# Fitting a nanobody to a charged face of acylphosphatase

How does a binder hold on to a surface where positive and negative charges sit side by side? That was the problem posed by this site on an acylphosphatase from Sordariomycetes, where lysine, arginine and acidic side chains lay among aromatic rings. A charge that attracted one neighbor could easily repel the next.

The target sequence: MTATKDTSIMIISTLFLNQPCSDDLVIVYFVAHGGRVQGVGFRYFTQKRGTEYGLTGWCRNTDDNKVEGEAQGPEDVLKKFFQDVDQGPRSAKVVKLDQTERDIVDGEKDFQVR

The starting nanobody: EVQLLESGGGEVQPGGSLRLSCAASGFTLSSYDTRWYRQAPGKQREWVSTILTDGRTLYAESVKGRFTISRDNAKNTLYLQMSSLRAEDTAVYYCAKDAQSPDSGEDYFETYWGQGTLVTVKP

Modelled complex:
């Protein structure tokens, strides 16, 4: 991502570098299936990585030993985010990462652990 | 046992440059994601930059293009090269390490902090 990838137009738009391109904004609902995804810092890993990519959303443990959540942001950034989530933190073992697009949520401002 | 010792802070004029260092001991720096944070007076500590174990780097939007995180594995030292400094960059800068070992289970994102080094950008 690569909001600064192109040339002379970037000079004018530097004030807006903190905002993702709204035309590419999507929400992806995800479910991480373990191996081992609960009790390994997975929610906090996901929150930190989401924040570091500039994404908003949330994640939580499920009653059936999975982690679910939503991540909102530019599609190309979300692809990188989910590659990192699929790999997971050092102690996690992610077997499968389901991803489903959803409708955008207005006013989302951070990435939460629930 | 884990220690993070920041240095390199000081006073600088706007547009100037500084290089911060964080000497790590008690762990191998390249085996963990490591980060710089900063805290301006009266503000919450905010994330600045991360270097991942595989070498990828991530930056807060406010510092992209001006700051560069790096590490020297031989010296076990993390760096933050700051350029084009602005008044709003004035803060105490901290290096940080994620918690130890997968064997500790739940501690991946517990954070060890250094003492910090003060950067002041004078008008």
């Amino acid at each position: 991502m690569t909001a600064t990838k192109d040339t002379s137009i970037m000079i004018i738009s530097t004030l807006f570098l903190n905002q993702p391109c709204s035309d590419d904004l999507v929400i992806v609902y995800f479910v991480a299936h373990g191996g081992r995804v609960q009790g390994v810092g997975f929610r906090y890993f996901t929150q930190k990585r989401g924040t570091e990519y500039g994404l908003t959303g949330w994640c939580r443990n499920t009653d059936d030993n999975k982690v679910e959540g939503e991540a909102q942001g530019p599609e190309d950034v979300l692809k990188k985010f989910f590659q990192d989530v699929d790999q997971g933190p050092r102690s996690a073992k992610v077997v499968k990462l389901d991803q489903t697009e959803r409708d955008i949520v207005d006013g989302e401002k951070d990435f939460q652990v629930r | 046992e884990v220690q993070l010792l920041e240095s390199g802070g000081g006073e600088v004029q706007p547009g100037g440059s500084l290089r911060l260092s964080c000497a790590a001991s008690g762990f191998t720096l390249s085996s963990y994601d490591t980060r710089w944070y900063r805290q301006a007076p009266g503000k919450q500590r905010e994330w600045v930059s991360t270097i991942l174990t595989d070498g990828r780097t991530l930056y807060a939007e406010s510092v992209k293009g001006r700051f560069t995180i790096s590490r020297d594995n031989a010296k076990n030292t993390l760096y933050l090269q700051m350029s084009s400094l602005r008044a709003e960059d004035t803060a105490v800068y901290y290096c940080a390490k994620d918690a130890q070992s997968p064997d500790s289970g739940e501690d991946y994102f517990e954070t060890y902090w250094g003492q910090g080094t003060l950067v002041t950008v004078k008008p």

All structures and outcomes here were computed, so they are plausible predictions that no measurement has checked. Each mutant was made from the running best and compared with it. Residues are numbered sequentially along each chain, without an antibody numbering scheme.

## CDR2 and the target's helices

We begin in the binder's CDR2 with R56G, which lowered predicted affinity. The arginine had formed a salt bridge with target D84 and a hydrogen bond to target Y53, despite lying near the target's positive R49. With glycine, the binder could not be placed reliably, plausibly because both links were gone.

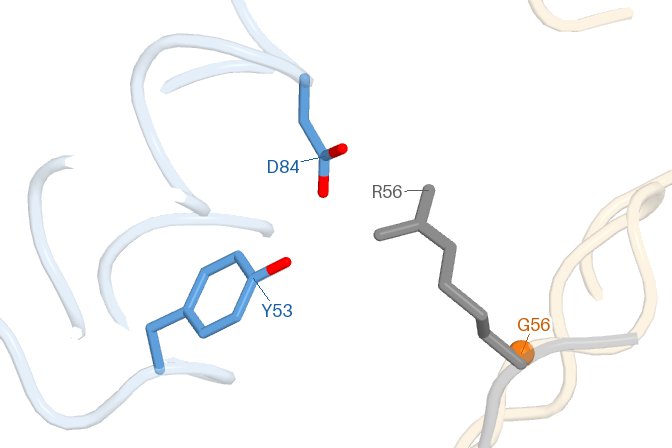
R56G laid onto the earlier pose, with the old side chain in gray, the new residue in orange, and target Y53 and D84 in blue. The close-ups each come from a single predicted structure, whose polar contacts are dashed; only those that persist from model to model count as bonds in the text.

The next mutant paired L58F in CDR2 with E106D in CDR3, and its predicted affinity was much higher. Leucine had rested against target Y53, whereas phenylalanine covered both E52 and Y53, and the binder's framework W47 gained contact with target T51. Position 106 only grazed a target loop before and after. The ring's broader packing is a tempting explanation, but the mutations were not separated. Both were carried forward in the new running best.

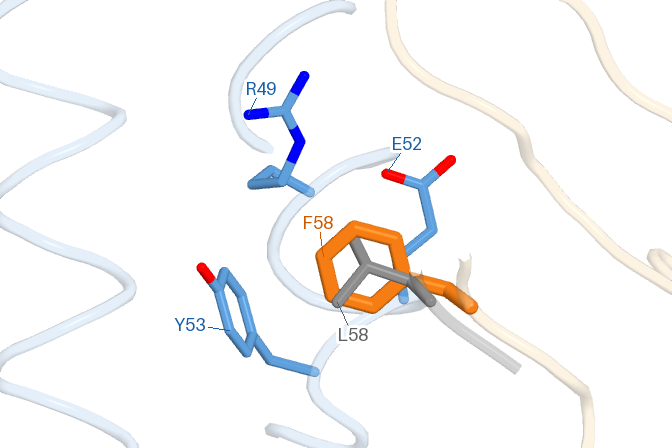
L58F beside target R49, E52 and Y53.

## CDR1 and the target's charges

With D33F in CDR1, predicted affinity fell steeply. The aspartate had made a salt bridge with target R49, and the mutant had no dependable pose. A bulky, neutral ring presumably could not replace that charge pairing.

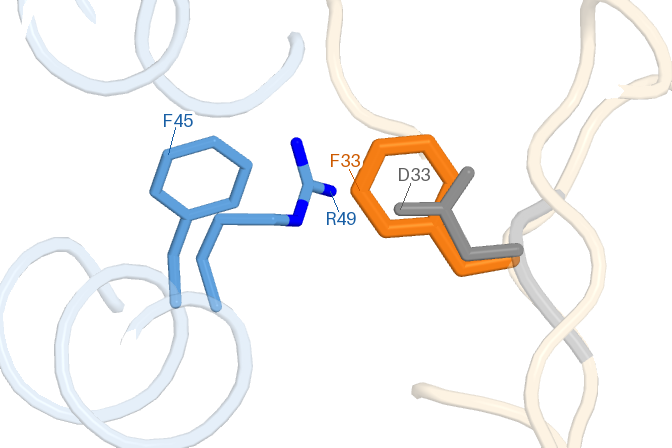
D33F laid onto the earlier pose, near target F45 and R49.

Next door, Y32E gave higher predicted affinity. The tyrosine had made no consistent contact, while the glutamate just reached target R90 in a shifted pose. Attraction between opposite charges may have helped, although so faint a contact is thin evidence. Y32E joined L58F and E106D in the running best.

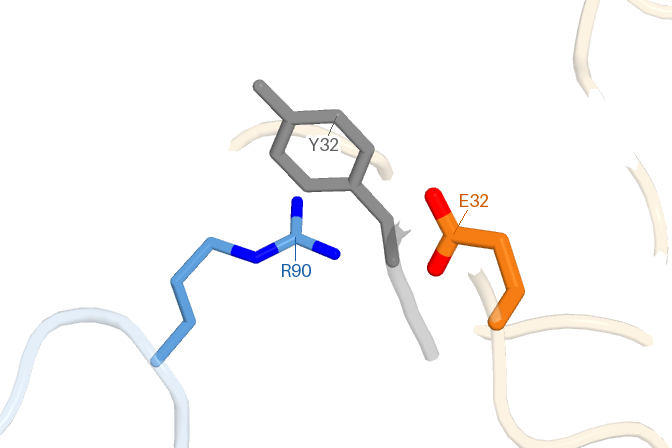
Y32E with target R90.

R35D reversed a CDR1 charge and left predicted affinity much lower. The arginine had sat close to the target's positive K48 and R49, which might seem to invite an acid. Yet it had also packed against that lysine and formed a salt bridge with target E52. Aspartate yielded no reliable pose, perhaps because it turned attraction to E52 into repulsion.

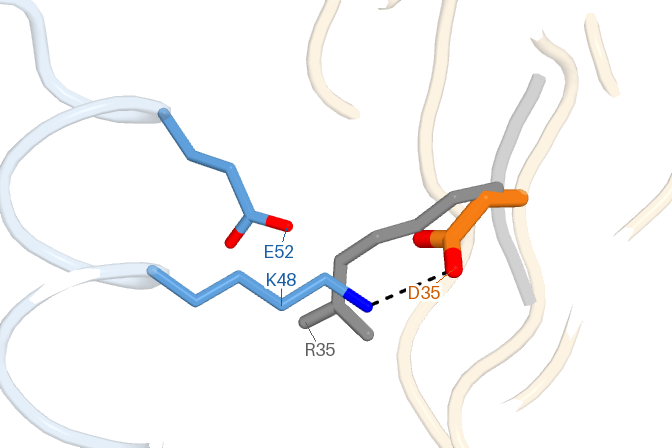
R35D with target K48 and E52.

## CDR3 packing and the CDR1 salt bridge

Predicted affinity was about the same after P102S in CDR3. Proline had leaned on target V40, whereas serine kept no regular contact and the pose moved. That packing was apparently dispensable. As with any tie, the running best stayed in place.

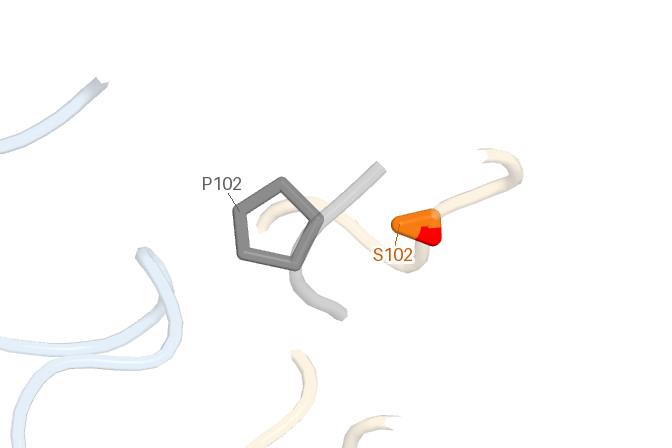
P102S, with the old binder laid onto the new pose.

Back in CDR1, D33E made little difference to predicted affinity. The longer acid kept the salt bridge with target R49 as the pose adjusted, and binder D106 settled against target G39. Taken with D33F, this suggested that charge mattered more here than exact length.

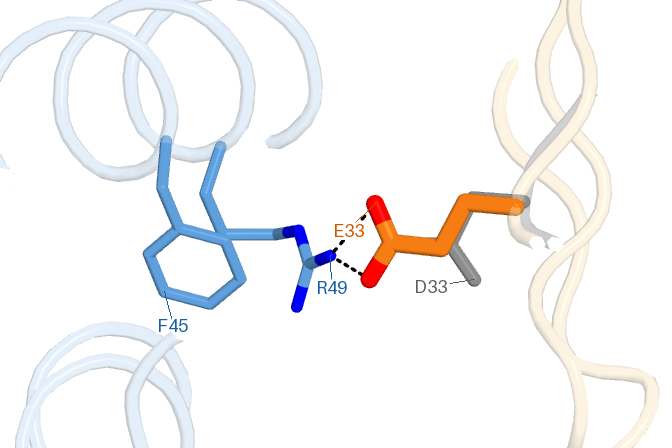
D33E beside target F45 and R49.

The CDR3 mutation F109M left predicted affinity essentially unchanged. Phenylalanine had lain against target Y44 and K48, and methionine lay against target G41 and Y44. A flexible hydrophobic chain seemed able to stand in for the ring.

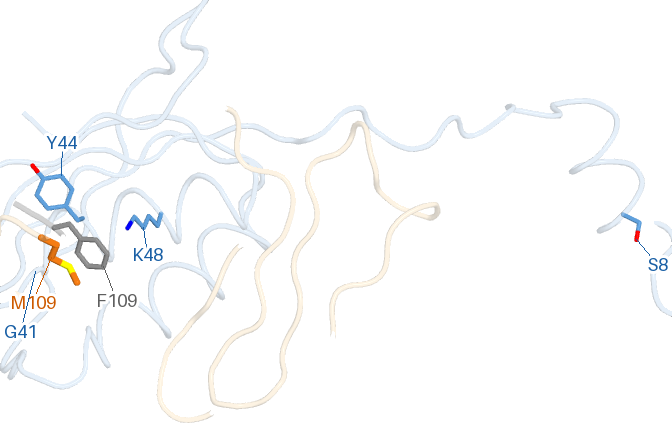
F109M among target G41, Y44 and K48.

## Around the target's R49, E52 and Y53

Now to CDR2, where L52F produced far lower predicted affinity. Leucine had packed against target R49, and phenylalanine touched target E52 as well. However, the pose shifted and binder S31 lost its backbone hydrogen bond to target R90. The larger side chain may have gained a local contact at the expense of the overall fit.

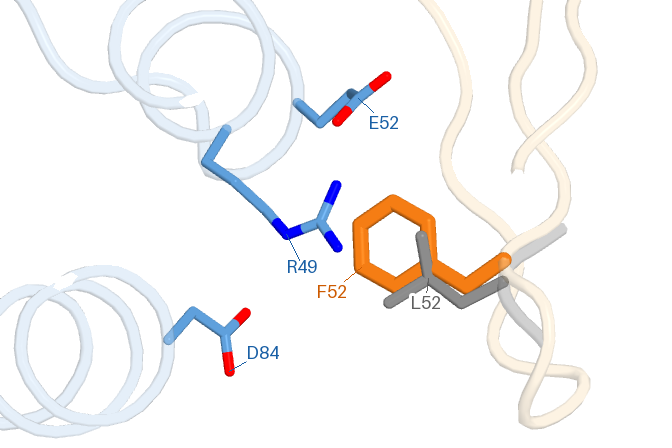
L52F with target R49, E52 and D84.

Combining F58A with D98E in CDR3 lowered predicted affinity sharply. In an altered pose, alanine touched target L17 and E52 but no longer Y53. The acid at binder position 98 kept its salt bridge with target K48 and added packing there, while binder R35 was no longer near that lysine. Losing the ring was a plausible cause, though D98E could have contributed.

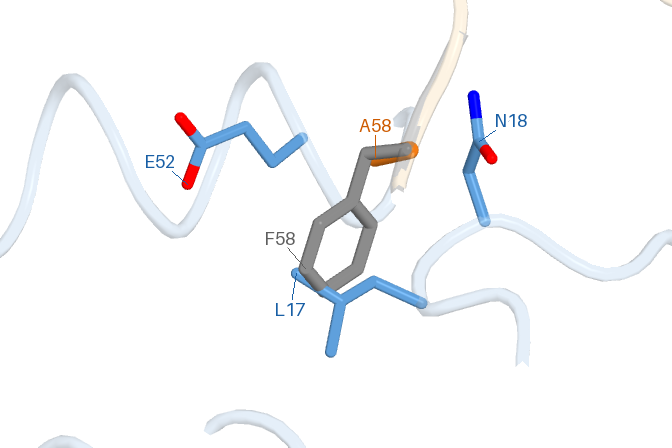
F58A near target L17, N18 and E52, with the old binder laid onto the new pose.

For the mutant carrying R35K and L52V, predicted affinity was much lower. Lysine preserved the salt bridge with target E52 but lost arginine's packing against target K48, and valine scarcely reached target R49. The binder moved, and its S31 hydrogen bond disappeared. Either shortened side chain, or both, could have been responsible.

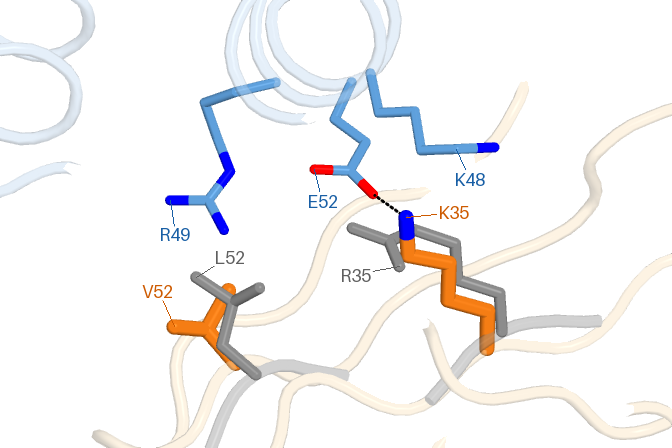
R35K and L52V with target K48, R49 and E52.

L52R brought a large drop in predicted affinity. On paper it offered plenty: salt bridges with target E52 and D84, and a new hydrogen bond from binder D107 to the backbone of target G39. But the side chain packed against target R49 now shared its charge. In the shifted pose, binder S31 and R56 lost their hydrogen bonds to target R90 and Y53, respectively. The new links apparently did not repay that disruption.

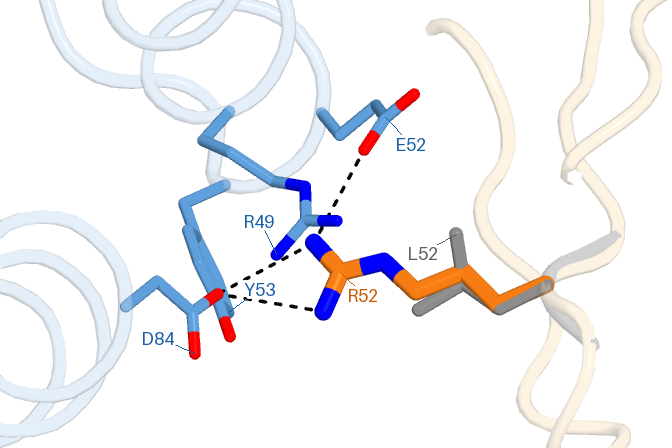
L52R among target R49, E52, Y53 and D84, with the old binder laid onto the new pose.

After F58I, predicted affinity was far lower. Isoleucine still touched target E52 and Y53, but the pose changed, binder W47 left target T51, and the binder's S31 hydrogen bond was lost. This single mutation supported the idea that a broad, flat ring suited the position better than a branched chain.

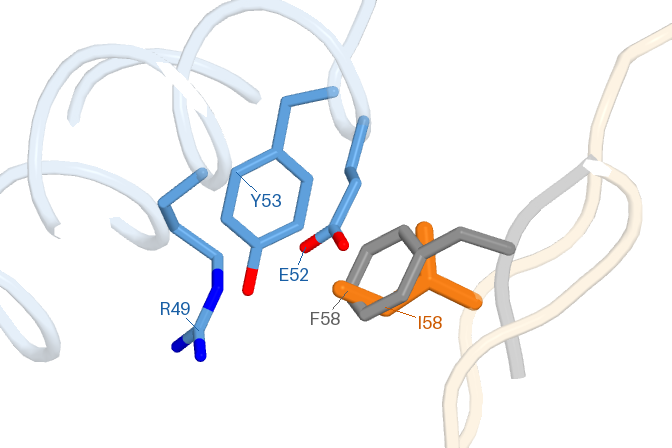
F58I beside target R49, E52 and Y53.

## The CDR3 edge and the central contacts

Y108N in CDR3 left predicted affinity roughly level. The pose moved, but neither tyrosine nor asparagine held a lasting contact with the target, so there was probably little to lose.

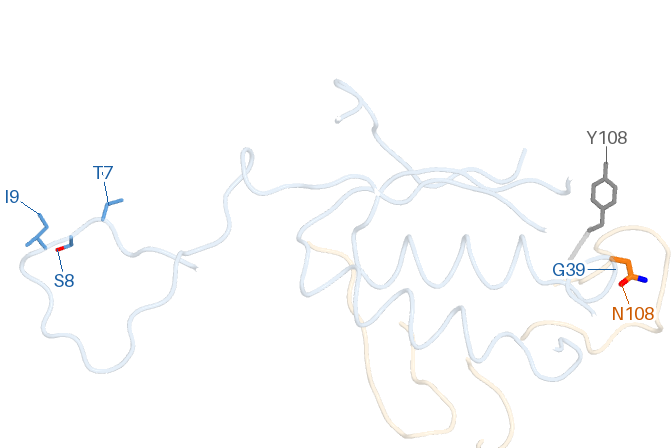
Y108N with target T7, S8, I9 and G39.

Together, R56L and Y108L gave much lower predicted affinity. Leucine at 56 only brushed target Y53, giving up the hydrogen bond there and the salt bridge with target D84. Leucine at 108 skimmed target Y44, and binder S31 lost its hydrogen bond. The earlier R56G result pointed toward the missing arginine, without excluding a cost from Y108L.

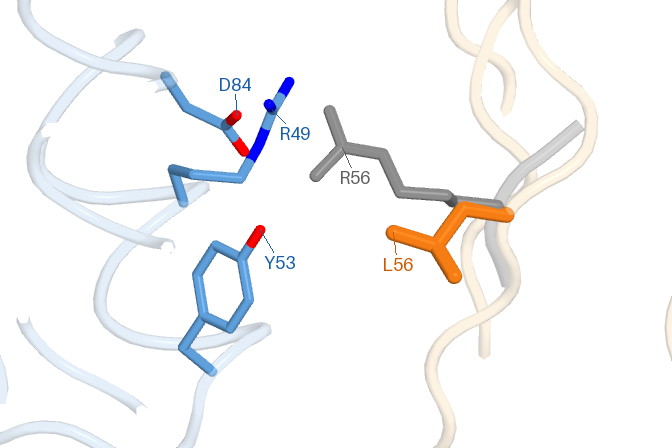
R56L with target R49, Y53 and D84.

Pairing R35K with S104K in CDR3 sent predicted affinity far lower. Lysine at 35 again paired with target E52 without packing against target K48. Position 104 had no stable contact in either form, and binder D107 gained a hydrogen bond to the backbone of target G39. Suspicion fell on R35K, although it was never tested alone.

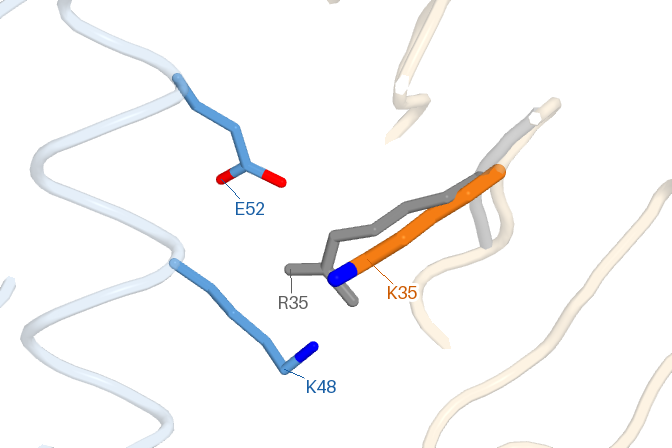
R35K beside target K48 and E52.

With E110H in CDR3, predicted affinity hardly changed. Although the pose shifted, neither side chain engaged the target steadily, suggesting that this negative charge was not needed.

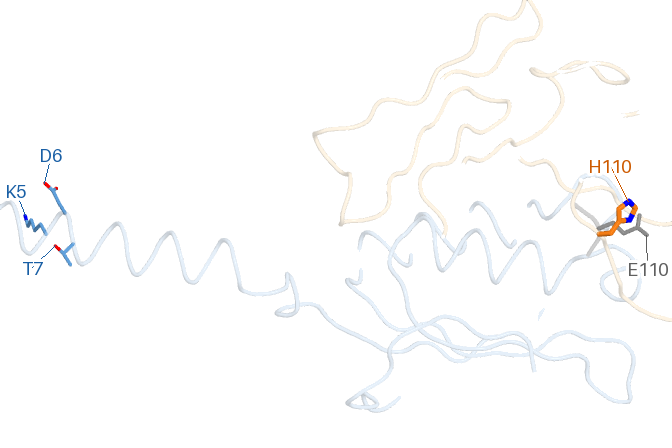
E110H with target K5, D6 and T7.

The combination of R35S and F109G had much lower predicted affinity. It removed the side chain that paired with target E52 and the one that covered target Y44, both of which had also touched target K48. No trustworthy pose emerged, and the cost could not be divided between the mutations.

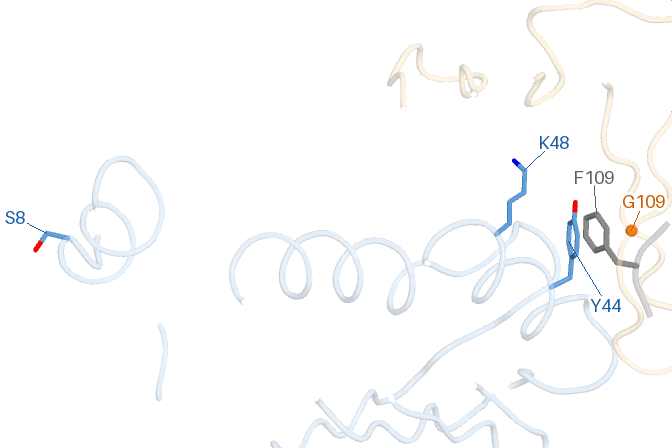
F109G with target S8, Y44 and K48.

When L52H came with E110Y, predicted affinity fell a long way. Histidine kept the packing against target R49 and added a hydrogen bond to it in a shifted pose, while position 110 remained without steady contact. These contacts did not explain the loss.

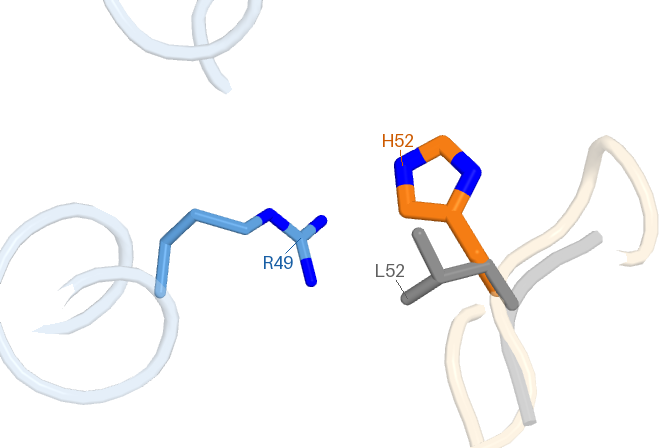
L52H beside target R49.

## The interface as a whole

The best design in the series carried Y32E, L58F and E106D. Its predicted affinity was much higher than that of the start, and its interface was modelled with confidence.

Its sequence: EVQLLESGGGEVQPGGSLRLSCAASGFTLSSEDTRWYRQAPGKQREWVSTILTDGRTFYAESVKGRFTISRDNAKNTLYLQMSSLRAEDTAVYYCAKDAQSPDSGDDYFETYWGQGTLVTVKP

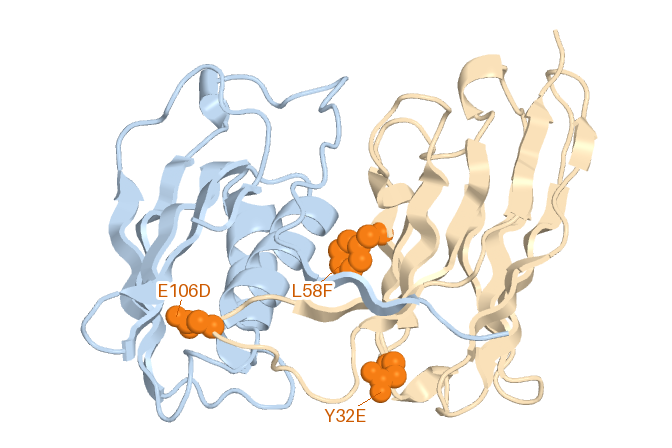
The final complex, with the target in pale blue, the binder in pale orange, and the side chains of Y32E, L58F and E106D as orange spheres.

So what did this target want from a binder? The predictions favored charges matched to individual partners: an acid of either length at 33 for target R49, arginine at 35 for target E52, and arginine at 56 for target D84 and Y53. An acid at 32, near target R90, was also preferred. In the final model, binder D98 paired with target K48, binder D106 and D107 engaged target R43, and binder W47 and T50 met target E52, though none of these was tested individually.

For packing, the predictions favored phenylalanine at 58 against target E52 and Y53, leucine at 52 against target R49, and a sizable hydrophobic side chain at 109 against target Y44. Binder positions 102, 108 and 110 each tolerated a substitution.

The predictions argued against removing the charges at 33, 35 or 56, losing the ring at 58, or replacing the leucine at 52, even for extra contacts. They also suggested protecting the backbone hydrogen bond between binder S31 and target R90, whose loss repeatedly accompanied much lower predicted affinity.